A binder for this site on the DUF2732 family protein from Enterobacteriaceae has to cover a long, largely hydrophobic stretch of helices while accommodating scattered charges and the backbone of an N-terminal loop. Burying nonpolar surface is generally favorable, but any polar group taken away from water needs a new partner.

Target sequence: MTTNKPMTGEQLDELMTVAVNMQRDSEKSGDRSTAMFAYAVQVAVLELRQVRDDVKAFAEVLEQAHKEARDL

The starting design is a 74-residue minibinder with two helices: MSKKLSDEEKKKRKKLKKAQIKFLKNAKKTLSKLYDRLEKLAEGMNSDVAKEILELLKNEIDALDEEIDEAKKQ

Co-folded model of the target and the binder:
Amino acid sequence: MTTNKPMTGEQLDELMTVAVNMQRDSEKSGDRSTAMFAYAVQVAVLELRQVRDDVKAFAEVLEQAHKEARDL
Amino acid sequence: MSKKLSDEEKKKRKKLKKAQIKFLKNAKKTLSKLYDRLEKLAEGMNSDVAKEILELLKNEIDALDEEIDEAKKQ
């Protein structure tokens, strides 16, 4: 059974830490494939945070627009 | 009183709905491209941790799909 809940900020912080450590360890051992994966995970975490910030900012714009329509 | 929400409000809501859907679709496209990249890299790893990371990202993408579907129904 899969969950539909998005990752929490704590889970994203944890995932970033795991990815940074994985990249560091993989580079030390010469495991290029794992290092590339770990870097891609870091990019994905940063992009997800940016997406969430943009959606939140957009939701605030929508809420303000609905408030203004109701007050007329 | 009821006519306040006729053409102007309907038009504004349609514009906001389109903008919301566009934001969500762009977010989904970005995460889907990253997911595809991670999936290919993970094929060479045979790692349970990599599989768990892919599943978490897939759940994020599925949540965006649900938000897109909900936005289309508004």

All structures and binding outcomes here are computational predictions, not measurements.

## Variant 1: L31→V

Computed binding goes up with L31→V in the binder's first helix. Both side chains rest against target L48, while binder T30 loses contact with target E47 and binder E60 with target L48. These contacts do not explain the gain. V31 enters the working design.

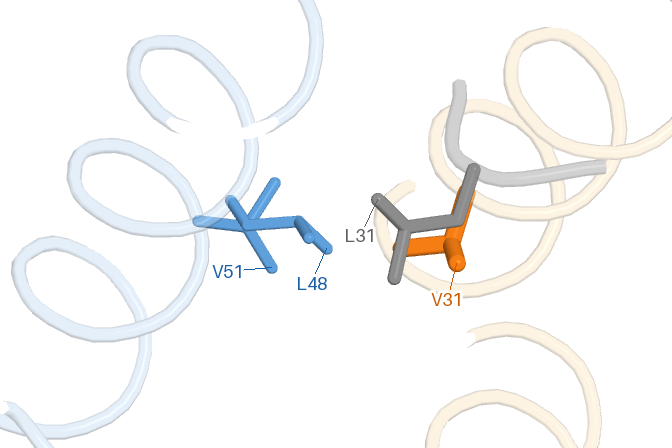
L31→V beside target L48 and V51, with the old side chain gray, the new one orange and target residues blue. Each close-up shows one of several predicted models, with close polar atoms joined by dashes; the text counts only contacts that most of the models share.

## Variant 2: I53→A and E60→W

Together, I53→A and E60→W in the second helix rank far worse. Alanine keeps target L15 and V41 but no longer reaches F37. Tryptophan adds nonpolar contacts, but gives up glutamate's salt bridge to target R52 and hydrogen-bonds to the backbone of target P6 instead of M7. Either mutation, or both, could be responsible.

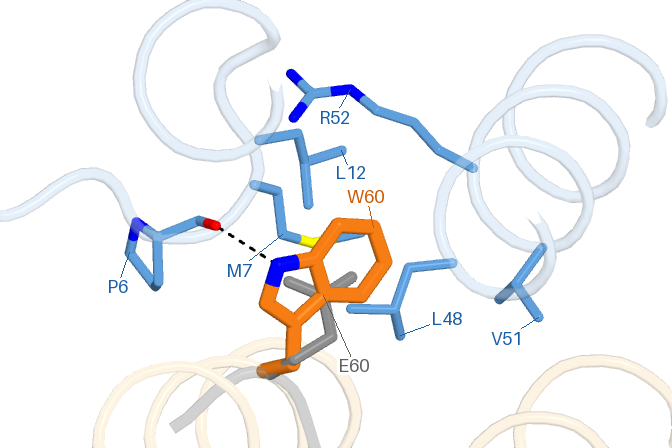
E60→W among target P6, M7, L12, L48 and R52.

## Variant 3: L41→F

L41→F, late in the first helix, is predicted to weaken binding. Leucine touches target F37, and phenylalanine spreads onto M36 and A40 as well. The rigid ring may fit less comfortably despite its wider reach, and L41 stays.

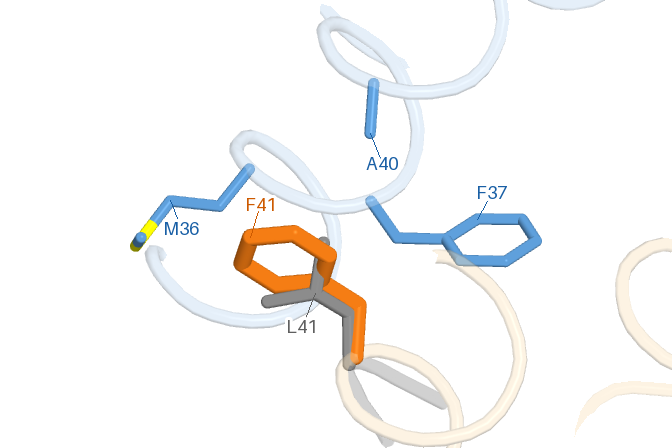
L41→F beside target M36, F37 and A40.

## Variant 4: N59→Q

With N59→Q in the second helix, computed binding is essentially unchanged. The amide grazes target N4 instead of T3, and binder A63 picks up target K5. One marginal loop contact seems about as useful as another, and N59 remains.

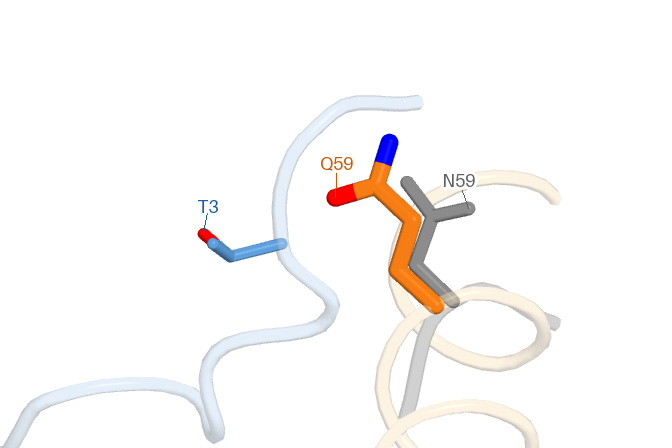
N59→Q near target T3.

## Variant 5: N59→T

The predicted effect of N59→T is negative. Asparagine brushes target T3, whereas threonine finds no lasting contact. The short, branched side chain may lack the reach that both amides have toward this loop.

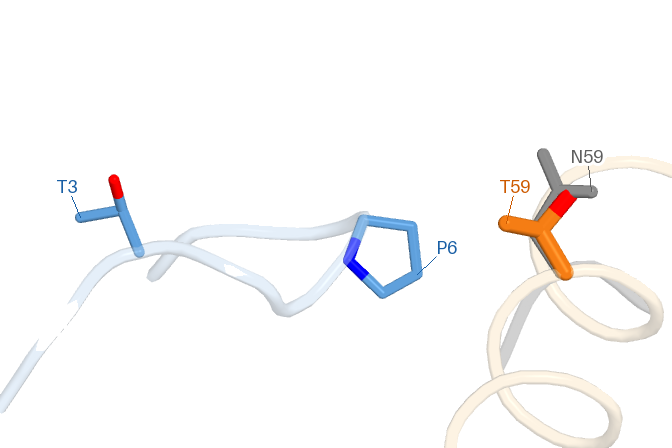
N59→T near target T3 and P6.

## Variant 6: E60→I

The modelled interaction gets much weaker with E60→I. Isoleucine lies against target P6 and M7, but cannot reproduce glutamate's hydrogen bond to the M7 backbone or its salt bridge to target R52. Nonpolar packing appears to be a poor substitute for these polar pairings.

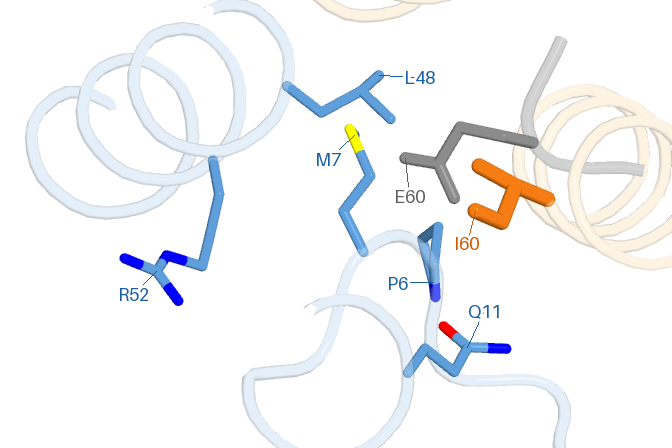
E60→I among target P6, M7, Q11, L48 and R52.

## Variant 7: A63→E

A63→E, a turn further along the second helix, ranks worse. Alanine sits against target N4 and P6, while glutamate keeps only P6. A larger, charged group may be hard to accommodate so close to the loop.

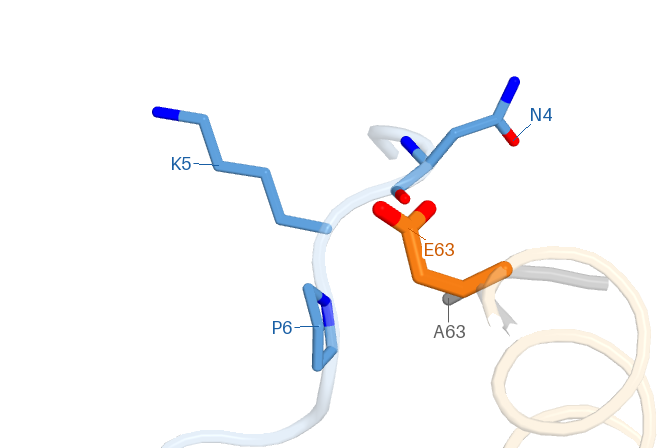
A63→E beside target N4, K5 and P6.

## Variant 8: E60→L

Computed binding goes down sharply with E60→L. Leucine touches only target M7, without the backbone hydrogen bond or the salt bridge to target R52. Binder L41 and L57 also lose target F37 and L48, respectively. As with isoleucine, the missing carboxylate is the likely cause.

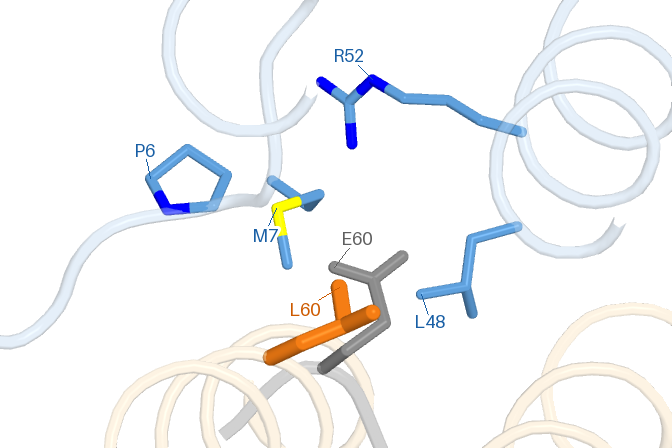
E60→L among target P6, M7, L48 and R52.

## Variant 9: E60→D

E60→D is predicted to strengthen binding. Aspartate preserves the contact with target P6, the hydrogen bond to the M7 backbone and the salt bridge to R52, and it also meets target L48. One methylene shorter, it may hold the same charge in place with less flexibility to give up. The working design now carries V31 and D60.

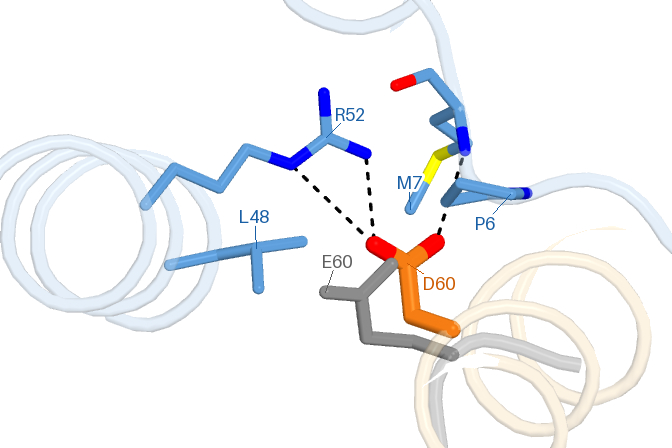
E60→D among target P6, M7, L48 and R52.

## Variant 10: D60→Y

D60→Y ranks worse than the working design. Tyrosine lies against target P6, M7 and L48, but aspartate's backbone hydrogen bond and salt bridge disappear. A neutral hydroxyl on a bulky ring apparently cannot stand in for the acid.

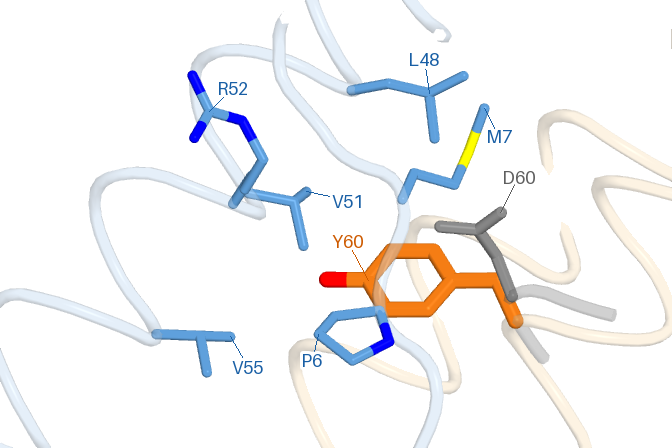
D60→Y among target P6, M7, L48, R52 and V55.

## Variant 11: I53→L

I53→L has a strongly negative predicted effect. Leucine retains target L15 and V41 but loses F37, as alanine does in the earlier double mutation. Since leucine and isoleucine are isomers, shape is the probable issue: branching close to the backbone may suit this hydrophobic patch.

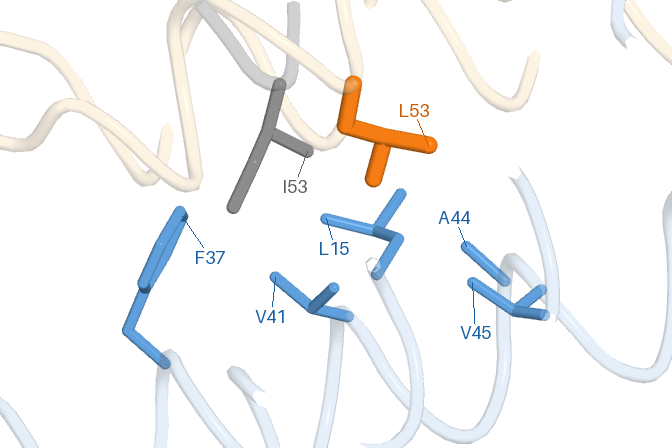
I53→L against target L15, F37 and V41.

## Variant 12: A19→M

A19→M in the binder's first helix ranks about the same. Methionine settles against target F58, which alanine only skims. The cost of ordering a flexible chain may offset the added packing, and the working design keeps alanine.

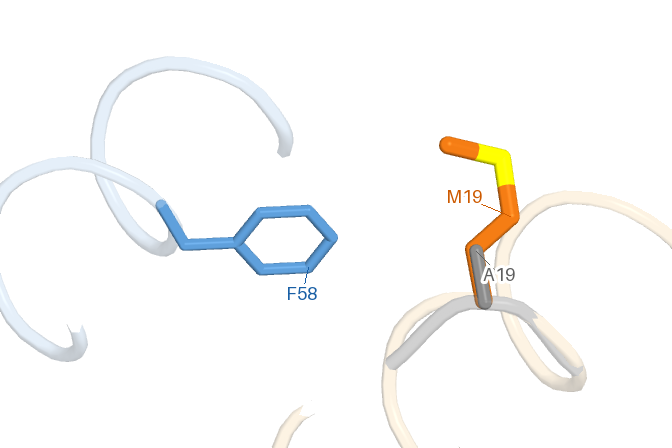
Binder A19→M beside target F58.

## Variant 13: A63→M

With A63→M, the modelled interaction becomes far weaker. Both residues touch target P6, but binder D60 loses its salt bridge to target R52. Together with the glutamate result, this suggests that bulk at position 63 disturbs how the helix sits against the loop.

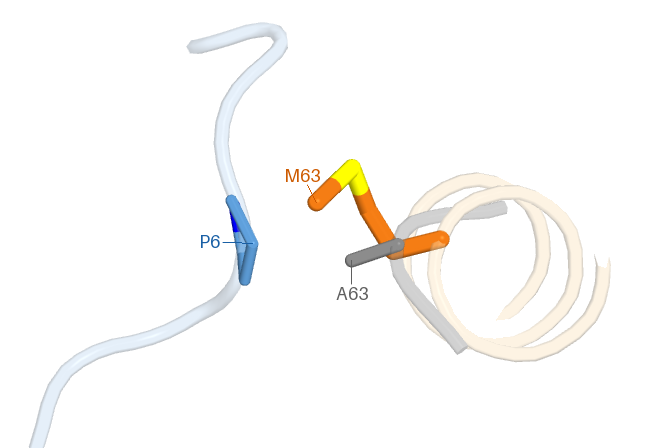
A63→M beside target P6.

## Variant 14: L38→K

L38→K in the first helix ranks far worse. Leucine nestles among target F37, A40 and V41, whereas the lysine variant has no reliably modelled arrangement from which to read contacts. Placing a charge in this nonpolar patch is plausibly very costly.

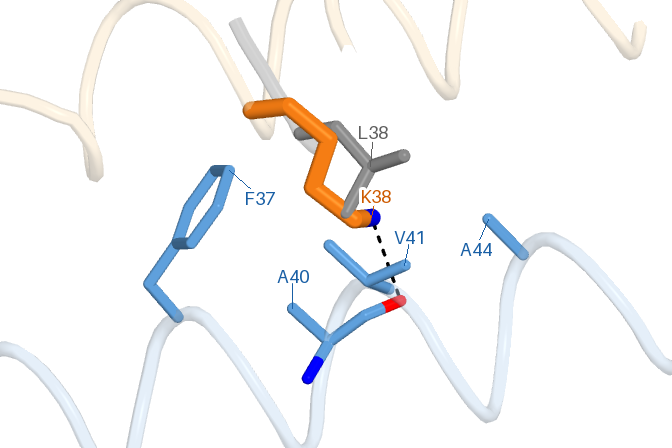
L38→K with target F37, A40, V41 and A44.

## Variant 15: L38→M

Computed binding holds roughly steady with L38→M. Methionine keeps leucine's partners and adds target A44, and binder V49 gains target F37. Meanwhile, binder I53 loses target F37 and binder D60 loses its hydrogen bond to target M7. Gains and losses may cancel, so neither lost contact appears indispensable. L38 is retained.

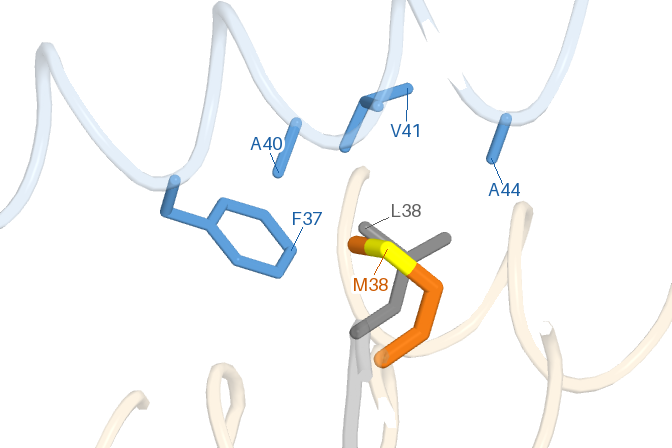
L38→M with target F37, A40, V41 and A44.

## Variant 16: E9→Q and V49→F

Combining E9→Q, early in the first helix, with V49→F, early in the second, makes the modelled interaction stronger. Where E9 has no stable partner, Q9 hydrogen-bonds to the backbone of target A69 and R70. V49 touches only target M22, while F49 also reaches L15, V18, A19, F37 and V41. Binder L56 and L57 gain target L15 and M7, respectively, and binder M45 loses target T34.

An amide can donate hydrogen bonds to backbone carbonyls, and an aromatic ring can fill space between helices, so either mutation could contribute. Both join the working design.

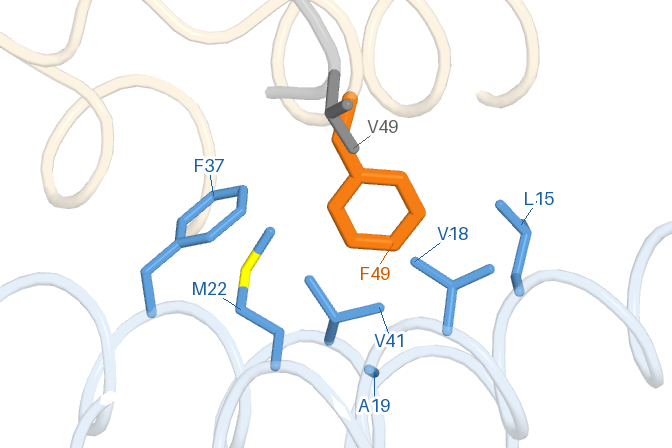
V49→F among target L15, V18, A19, M22, F37 and V41.

## Variant 17: L5→W

L5→W, in the binder's N-terminal loop, has a neutral predicted effect. Leucine makes no persistent contact, while tryptophan leans on target L72 and hydrogen-bonds to its backbone. Contacts between mobile chain ends may be worth little, and L5 stays.

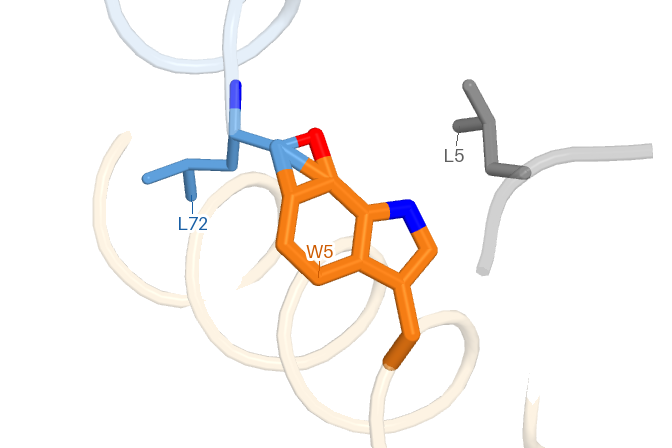
L5→W near target L72, with the old binder laid onto the new pose.

## What the target wants from a binder

The best design carries E9→Q, L31→V, V49→F and E60→D. It ranks far better than the start, and its interface is predicted with confidence.

Final sequence: MSKKLSDEQKKKRKKLKKAQIKFLKNAKKTVSKLYDRLEKLAEGMNSDFAKEILELLKNDIDALDEEIDEAKKQ

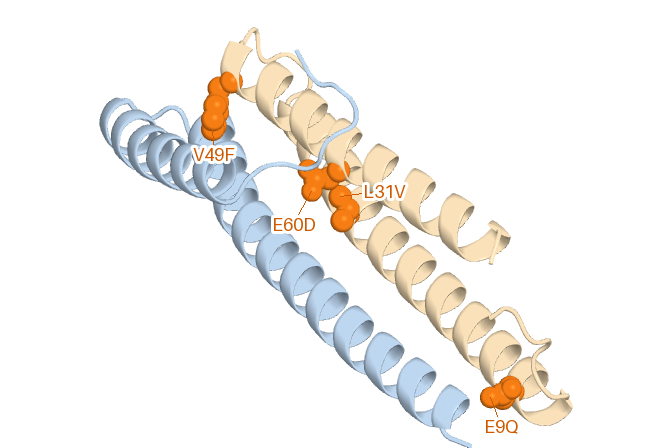
The whole final complex, with the target pale blue, the binder pale orange and side chains that differ from the start as orange spheres.

The predictions favor a closely fitted hydrophobic cluster around target L15, F37 and V41. On the binder, this means leucine or methionine at 38, isoleucine at 53 and possibly phenylalanine at 49, which is tested only alongside glutamine at 9. Valine is preferred to leucine at 31. Binder L16, F23 and L34 extend the nonpolar face along the target, although no variant tests them.

At the target's N-terminal loop, the predictions favor an acid at binder position 60, preferably aspartate, to pair with target R52 and the M7 backbone. Nearby on the binder, they favor a small alanine at 63 and an amide at 59.

They disfavor lysine at binder position 38, leucine at 53, phenylalanine at 41, aliphatic or aromatic residues at 60, and bulk at 63. Extra contact at positions 5 and 19 brings no clear predicted gain, so matching shape and polarity appears to matter more than simply touching more of the target.